Client: My target is the bacterial sulfur acceptor SufE, of iron-sulfur cluster assembly: MGHGRRVSRAAGSGGGDGGHLADRCGGCVWYDRGVMSMPQKLEQIAAEFKEAPASFRLPMLLEYSKKVPPLPAYLEEHRDQMEQVHECQTPFFLAEEIDDEGRVHMFFDAPQEAPTTRSFAGVLHEGLDGLTAEEILAVPDDFYTKMGLNEVISPLRLRGISAILWRLKRRVRVCLEARKAG

My starting design is a 92-residue minibinder: SEEERRILAFMESLGDPEFLRQLFPGPPHLRLLYGHLHMKLLESDEDGDLDELFEEIEEFMERKRGELSDEDFERFREFYEEWRDFQRRRRQ

Predicted starting complex, target first:
């Protein structure tokens, strides 16, 4: 019996998986390098926001509106190649490219009159631009709560912010699956 | 005034009126001080001089002092001083 699950692994009780750093019970823990932890840069940004008093989070966020780079010329000339985020109250568009090395580059057309959504796009650009599709897909859909933004941005604008991330991830996922099939 | 209208328009861009009243409680002149602070931060250069930014905020605060009760002015002053210290620590 494996009594006890002893077996081959010291099964259950034997605690094959006592959490020892030995790490080598492939059966005890399924994951490996595939653990879905956030990219380090984005995690550092979220930690900075969470450690700050909530009353300072809005000014901190607004600083990121300056992190949205201008669109490249081909997108300025071809806005039809960008996806509108209809959940935003003002016209907001996104696009992405995956380069020959498999790295994602993202682009946002984010209006100045909507500084909170523009700022969140700046956070995403700072934390995610140039990463792989798998790294971007590891970001939880509710990432903005890890920054505490639900306390300083209205519910209506939170819907837009959530949609920006969700739509980016969906587009990245589609691109990743297309590359695997080809 | 034109300056005040700009501040109010900026604040509307941040959220609904009800949400803004919860985020920045107090009479309208007190909320103008919060709005001005946030607006000037957004307008400042990343590489800009923080002392210049603080001077602009402090000048506006003093210009509006007469429009606030002593209690409301002190409330903003305490918030601003904490925010200023926080910004200095963060930018080091």
């Amino acid at each position: 019996m494996g009594h006890g699950r002893r077996v081959s692994r010291a099964a259950g009780s034997g605690g094959g998986d006592g959490g020892h750093l030995a790490d080598r019970c492939g059966g005890c823990v399924w994951y490996d390098r595939g653990v879905m932890s956030m990219p380090q840069k984005l995690e550092q940004i979220a930690a900075e926001f969470k450690e700050a008093p909530a009353s300072f989070r809005l000014p901190m966020l607004l600083e990121y509106s300056k992190k949205v780079p201008p669109l490249p010329a081909y997108l300025e000339e071809h806005r039809d190649q960008m996806e509108q985020v209809h959940e935003c109250q003002t016209p907001f568009f996104l696009a992405e490219e995956i380069d020959d090395e498999g790295r994602v580059h993202m682009f946002f057309d984010a209006p100045q009159e909507a500084p909170t959504t523009r700022s969140f796009a700046g956070v995403l650009h700072e934390g995610l631009d140039g990463l792989t599709a798998e790294e971007i897909l590891a970001v939880p859909d509710d990432f903005y709560t890890k920054m505490g933004l639900n306390e300083v941005i209205s519910p209506l604008r939170l819907r837009g912010i959530s949609a920006i991330l969700w739509r980016l991830k969906r587009r990245v996922r589609v691109c990743l699956e297309a590359r695997k099939a080809g | 005034s034109e300056e005040e209208r700009r501040i109010l328009a900026f604040m509307e861009s941040l959220g609904d009126p009800e949400f803004l009243r919860q985020l920045f409680p107090g009479p309208p002149h007190l909320r103008l001080l919060y709005g001005h602070l946030h607006m000037k931060l957004l307008e400042s250069d990343e590489d800009g001089d923080l002392d210049e930014l603080f001077e602009e905020i402090e000048e506006f605060m003093e210009r509006k002092r007469g429009e606030l009760s002593d209690e409301d002015f002190e409330r903003f002053r305490e918030f601003y001083e904490e925010w200023r210290d926080f910004q200095r620590r963060r930018r080091q």

How does it sit?

Consultant: All structures and outcomes here come from computation, not experiment. Binder Leu14, Phe24, His38, Leu41 and Leu42 gather around target Leu58, Pro59 and Leu62. In the binder's fifth helix, Phe79, Trp83 and Phe86 cover target Phe56, while Gln87, Arg90 and Arg91 engage target Glu63. Each step mutates the binder and is compared with the reference, the best design so far.

Client: Would F24L+F79H likely compromise the binder's hold?

Consultant: Yes, the predicted hold weakens. Loop residue Phe24 packs against target Leu58, whereas leucine only grazes target Ser55. His79 still meets target Phe56, but is more polar. Either mutation could cost hydrophobic contact, and the start remains the reference.

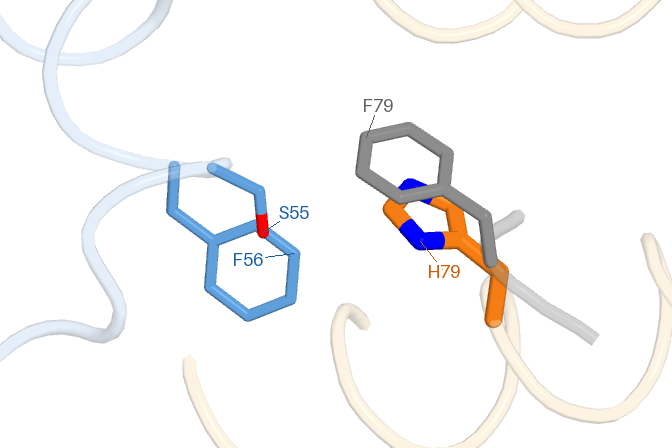
F79H beside target Ser55 and Phe56, with the old side chain gray, the new one orange and target residues blue. Throughout, dashed lines are the polar contacts of just the one model drawn; only those that persist from model to model count as bonds in the text.

Client: Can I order L14P+S44F without worrying about losing binding?

Consultant: No, predicted binding drops sharply, and the model cannot place the binder reliably. In the reference, Leu14 touches target Leu62 and Ser44 hydrogen-bonds to target Lys66. Both sit in loops, and proline may distort its backbone, but the mutations cannot be judged separately.

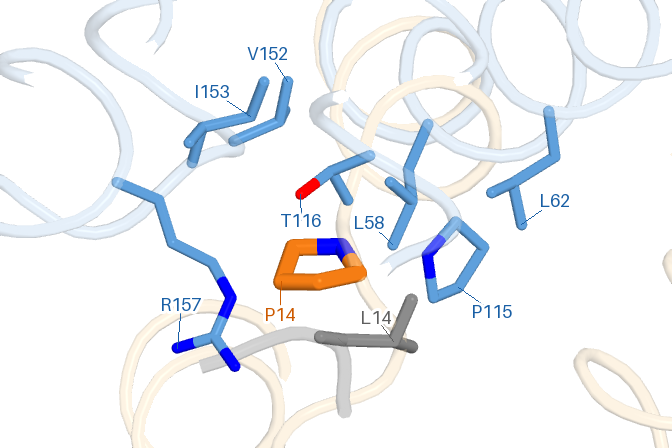
L14P, laid onto the earlier pose, near target Leu58, Leu62 and Pro115.

Client: Choose one label for L14Y: beneficial, detrimental, or neutral.

Consultant: Beneficial, by prediction. Tyrosine keeps leucine's contact with target Leu62 and also reaches target Pro115, a good partner for an aromatic ring. The pose shifts: binder Gly15 forms a backbone hydrogen bond with target Glu113, Asp16 pairs with target Arg157, and Phe19 trades target Val152 for Leu62. These gains seem to outweigh binder Ser13's lost contacts. This becomes the reference.

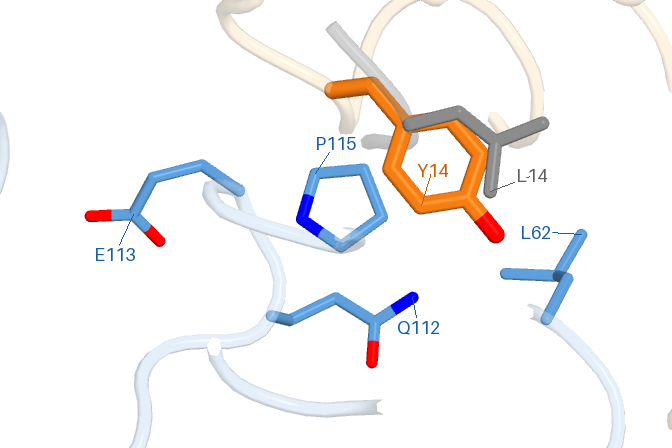
L14Y near target Leu62, Glu113 and Pro115, with the old binder laid onto the new pose.

Client: Would Y14L+E43D likely loosen the hold?

Consultant: Yes, the modelled hold loosens. Leucine only skims the target, giving up the ring's packing on Leu62 and Pro115, and binder Gly15 loses its backbone bond. Position 43, in the third helix, has no steady contact either way, so I suspect the reversion, though it is not isolated.

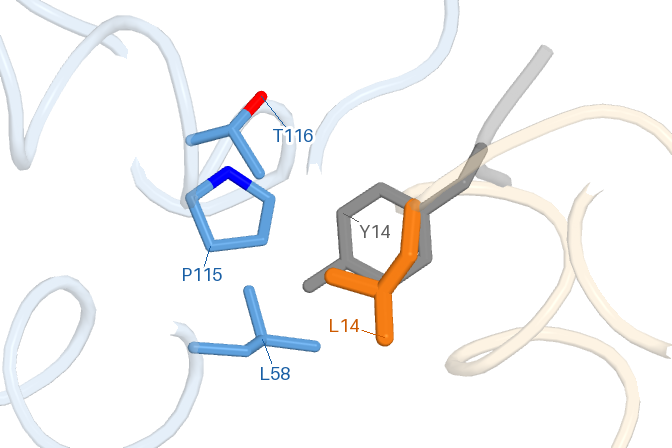
Y14L near target Leu58, Pro115 and Thr116, with the old binder laid onto the new pose.

Client: Is R90E safe to order?

Consultant: No, binding is expected to fall steeply, and no dependable pose emerges. In the reference, binder Arg90 lies against target Met60 and forms salt bridges with target Glu48 and Glu63. Glutamate there presumably turns attraction into repulsion.

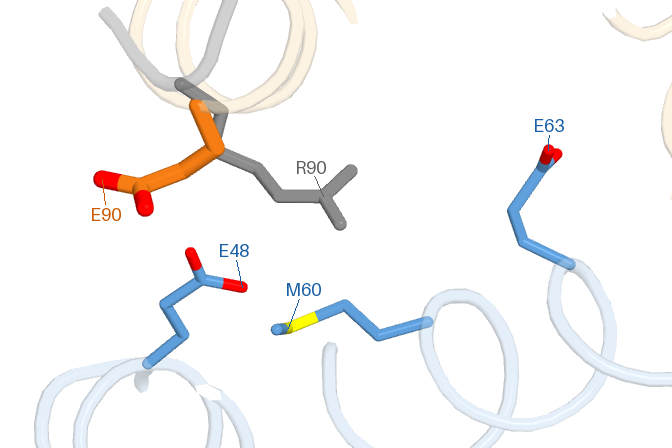
R90E with target Glu48, Met60 and Glu63.

Client: Which label fits F19N?

Consultant: Strongly detrimental, as computed. Phe19, in the binder's second helix, rests on target Leu62 and Pro115. Asparagine instead touches target Leu58 and hydrogen-bonds to target Thr116, while binder Gly15 loses its bond and Leu42 leaves target Leu62. A small polar group seems a poor substitute on this hydrophobic patch.

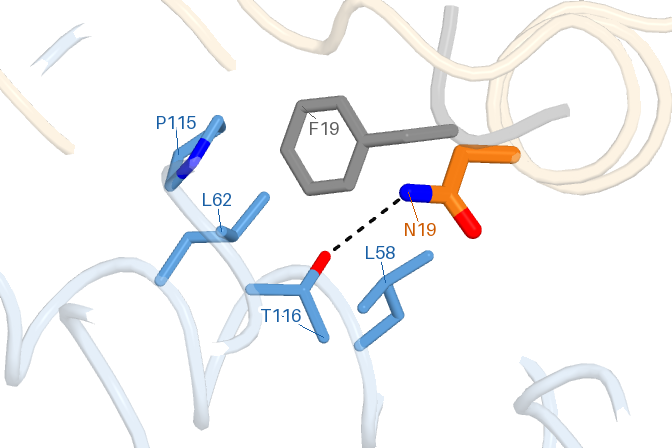
F19N with target Leu58, Leu62, Pro115 and Thr116.

Client: Would E18T likely weaken the grip?

Consultant: Yes, greatly, in the prediction. Glu18, in the same helix, hydrogen-bonds to target Ser154. Threonine makes no lasting contact, probably because it is too short, and binder Gly15's bond to target Glu113 disappears too.

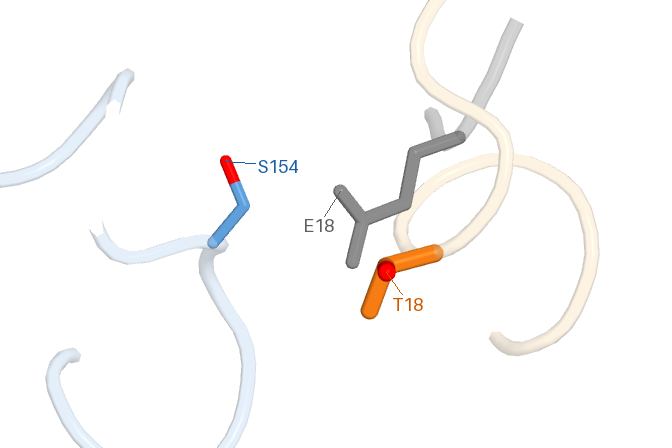
E18T beside target Ser154.

Client: Can I order F19G+E46Q and keep binding?

Consultant: No, predicted binding falls a long way. Glycine leaves nothing to pack on target Leu62 and Pro115, and binder Tyr14 also slips off Leu62. In the loop at position 46, neutral glutamine gives up glutamate's salt bridge to target Lys67. Both losses could contribute.

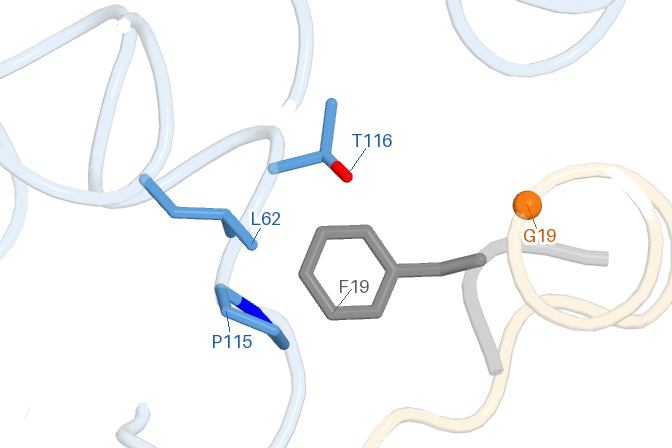
F19G with target Leu62, Pro115 and Thr116.

Client: How would you label S44Y+W83Y?

Consultant: Beneficial, according to the model. Tyr44 keeps serine's backbone hydrogen bond to target Lys66, which needs no particular side chain. Trp83 touches only target Phe56 in the reference, whereas Tyr83 also meets target Pro59. The smaller ring may fit better, but neither mutation can take sole credit. Both join Tyr14 in the new reference.

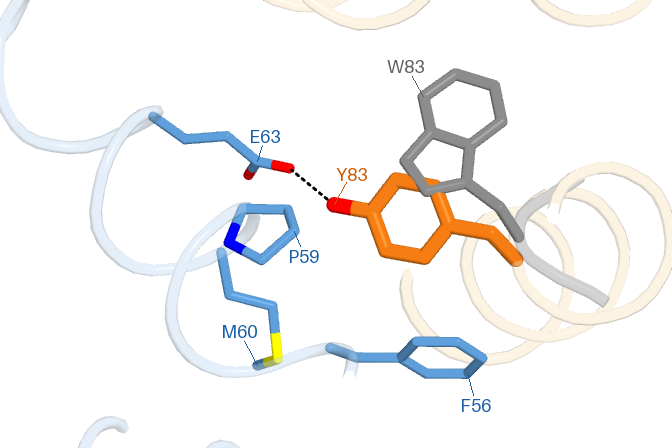
W83Y with target Phe56, Pro59, Met60 and Glu63.

Client: Would E82K likely compromise the hold?

Consultant: Yes, the computed hold is weaker. Either side chain at this fifth-helix position merely brushes target Phe56, and binder His38 even gains contact with target Leu62. The contacts do not explain the decline.

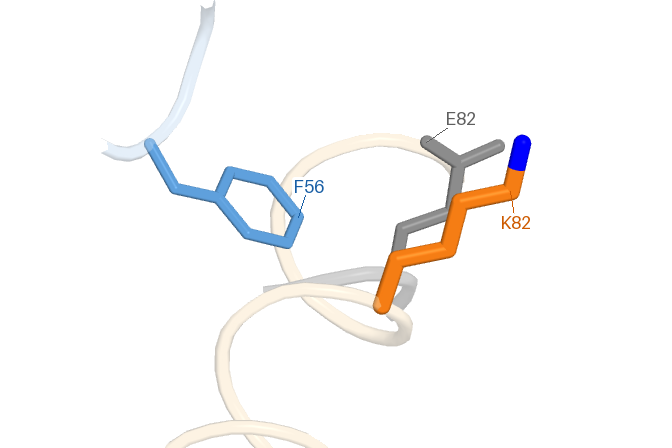
E82K beside target Phe56.

Client: Can I order E43D+Q87L without worry?

Consultant: No, expect a large loss of binding. Position 43 still has no steady partner, but leucine cannot make Gln87's hydrogen bond to target Glu63. The pose shifts, adding hydrophobic contacts while binder Gly15, Asp16 and Glu18 lose their polar links. Q87L is the likelier cause, though it does not come alone.

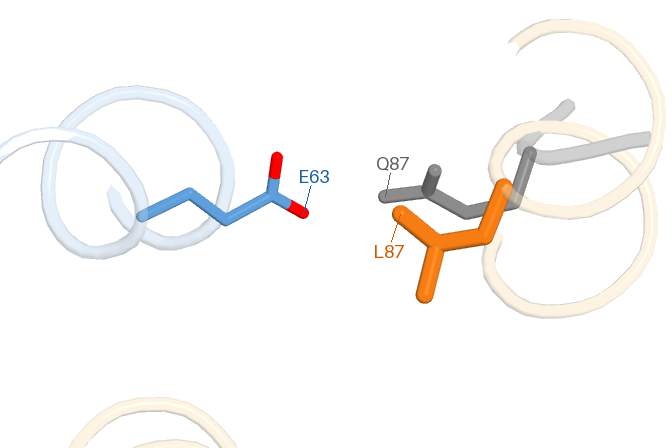
Q87L beside target Glu63.

Client: Beneficial, detrimental or neutral for P17F+Q87L?

Consultant: Markedly detrimental, by prediction. Neither proline nor phenylalanine at 17, in the second helix, holds onto the target. The hydrogen bond from position 87 to target Glu63 is gone again, the pose moves, and binder Gly15 and Glu18 lose their bonds. The repeat points toward Q87L, although removing proline could matter too.

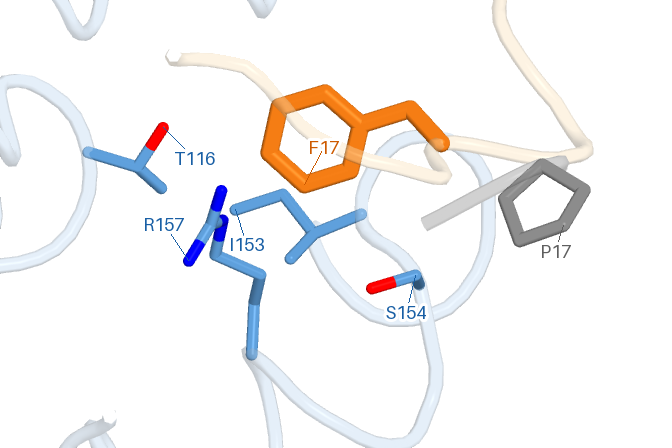
P17F near target Thr116, Ile153, Ser154 and Arg157, with the old binder laid onto the new pose.

Client: Is F86I likely to cost me grip?

Consultant: Yes, a great deal in the model. Binder Phe86 spans target Ala52, Phe56 and Met60, while isoleucine reaches only Phe56. The binder resettles, losing the Gly15 and Glu18 bonds at the other end of the interface. Hydrophobicity alone seems insufficient without the ring's reach.

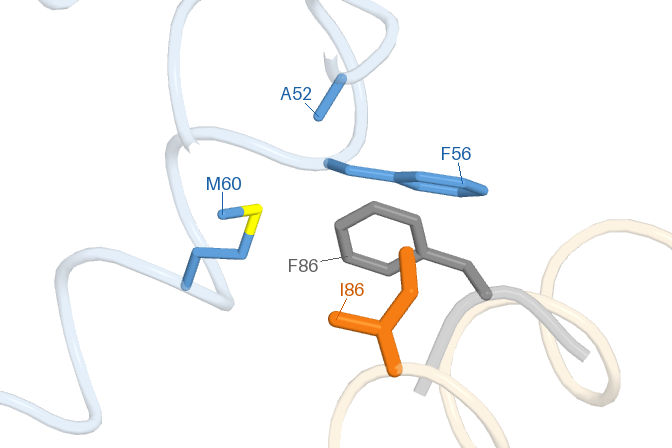
F86I with target Ala52, Phe56 and Met60.

Client: Could I order L41Y+L42E without losing binding?

Consultant: No, predicted binding drops heavily. In the third helix, Leu41 hardly touches the target, and tyrosine adds packing on target Glu63. Glu42 keeps the backbone bond to target Lys66 but loses leucine's packing on target Leu62 and Glu63. Binder Arg91 also loses its salt bridge to Glu63. An acid beside a hydrophobic patch and another acid is a plausible cause, but the tyrosine may contribute.

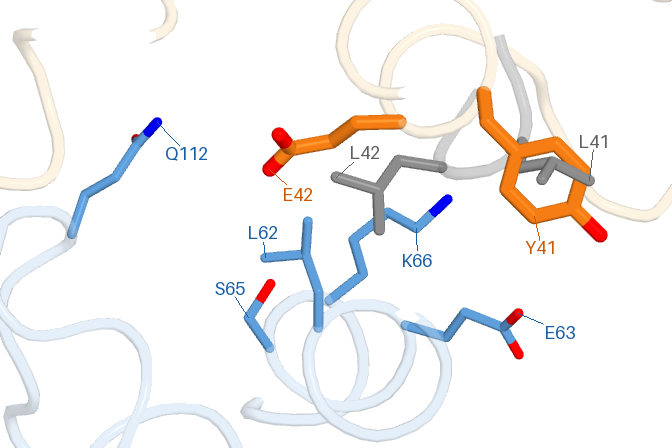
L41Y+L42E with target Leu62, Glu63, Ser65, Lys66 and Gln112.

Client: And your label for F19H?

Consultant: Strongly detrimental, as modelled. Histidine leaves phenylalanine's place on target Leu62 and Pro115 for target Leu58, Ile153 and Arg157. Taken with the asparagine and glycine results, this suggests the site needs a large nonpolar side chain, and a polar ring will not do.

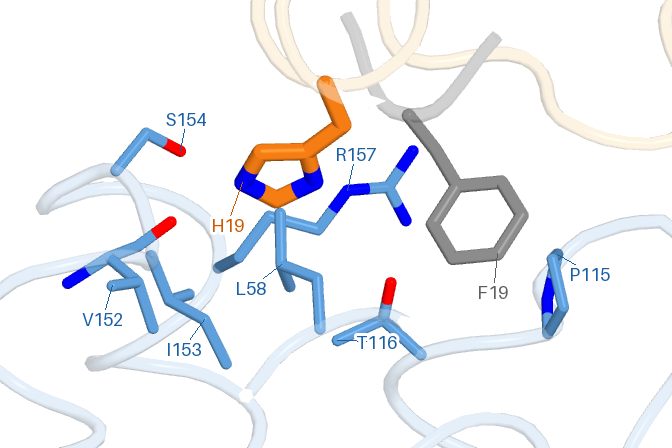
F19H with target Leu58, Pro115, Ile153 and Arg157.

Client: Which design is best overall?

Consultant: The one carrying L14Y+S44Y+W83Y. It is predicted to bind far better than the start, with a confidently modelled interface.

Its sequence is: SEEERRILAFMESYGDPEFLRQLFPGPPHLRLLYGHLHMKLLEYDEDGDLDELFEEIEEFMERKRGELSDEDFERFREFYEEYRDFQRRRRQ

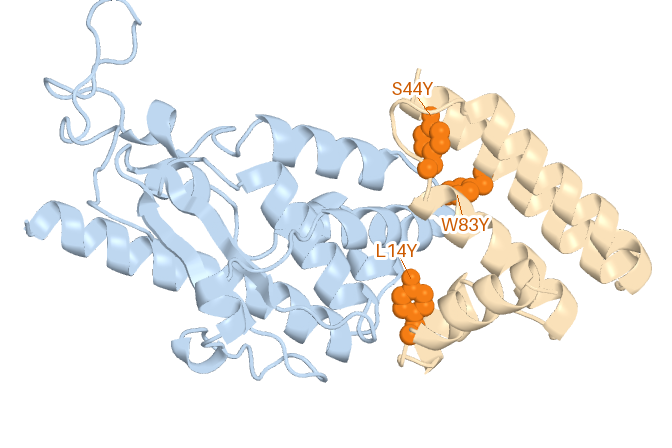
The final complex, with the target pale blue, the binder pale orange and side chains that differ from the start as orange spheres.

Client: So what does this target want from a binder?

Consultant: The predictions favor two well-covered hydrophobic patches. Target Leu62 and Pro115 take binder Tyr14 and Phe19, with Leu42 also on Leu62. Around target Phe56 they favor aromatic rings: binder Phe79, Tyr83 and especially Phe86, which extends to target Ala52 and Met60. Tyr83's advantage is seen only together with Tyr44.

They also favor matched polar partners. Target Glu48 and Glu63 call for a positive charge at binder position 90, with Gln87 and Arg91 also serving Glu63. Binder Glu18 reaches target Ser154, while Asp16 and Glu46 pair with target Arg157 and Lys67. Binder Gly15's backbone bond to target Glu113 vanishes in many weaker variants, so it looks worth preserving.

On the binder, the predictions argue against a small or polar residue at 19, a shorter one at 18, isoleucine at 86, lysine at 82 and an acid at 90. Less certainly, since they come only in pairs, avoid proline at 14, glutamate at 42 and leucine at 87.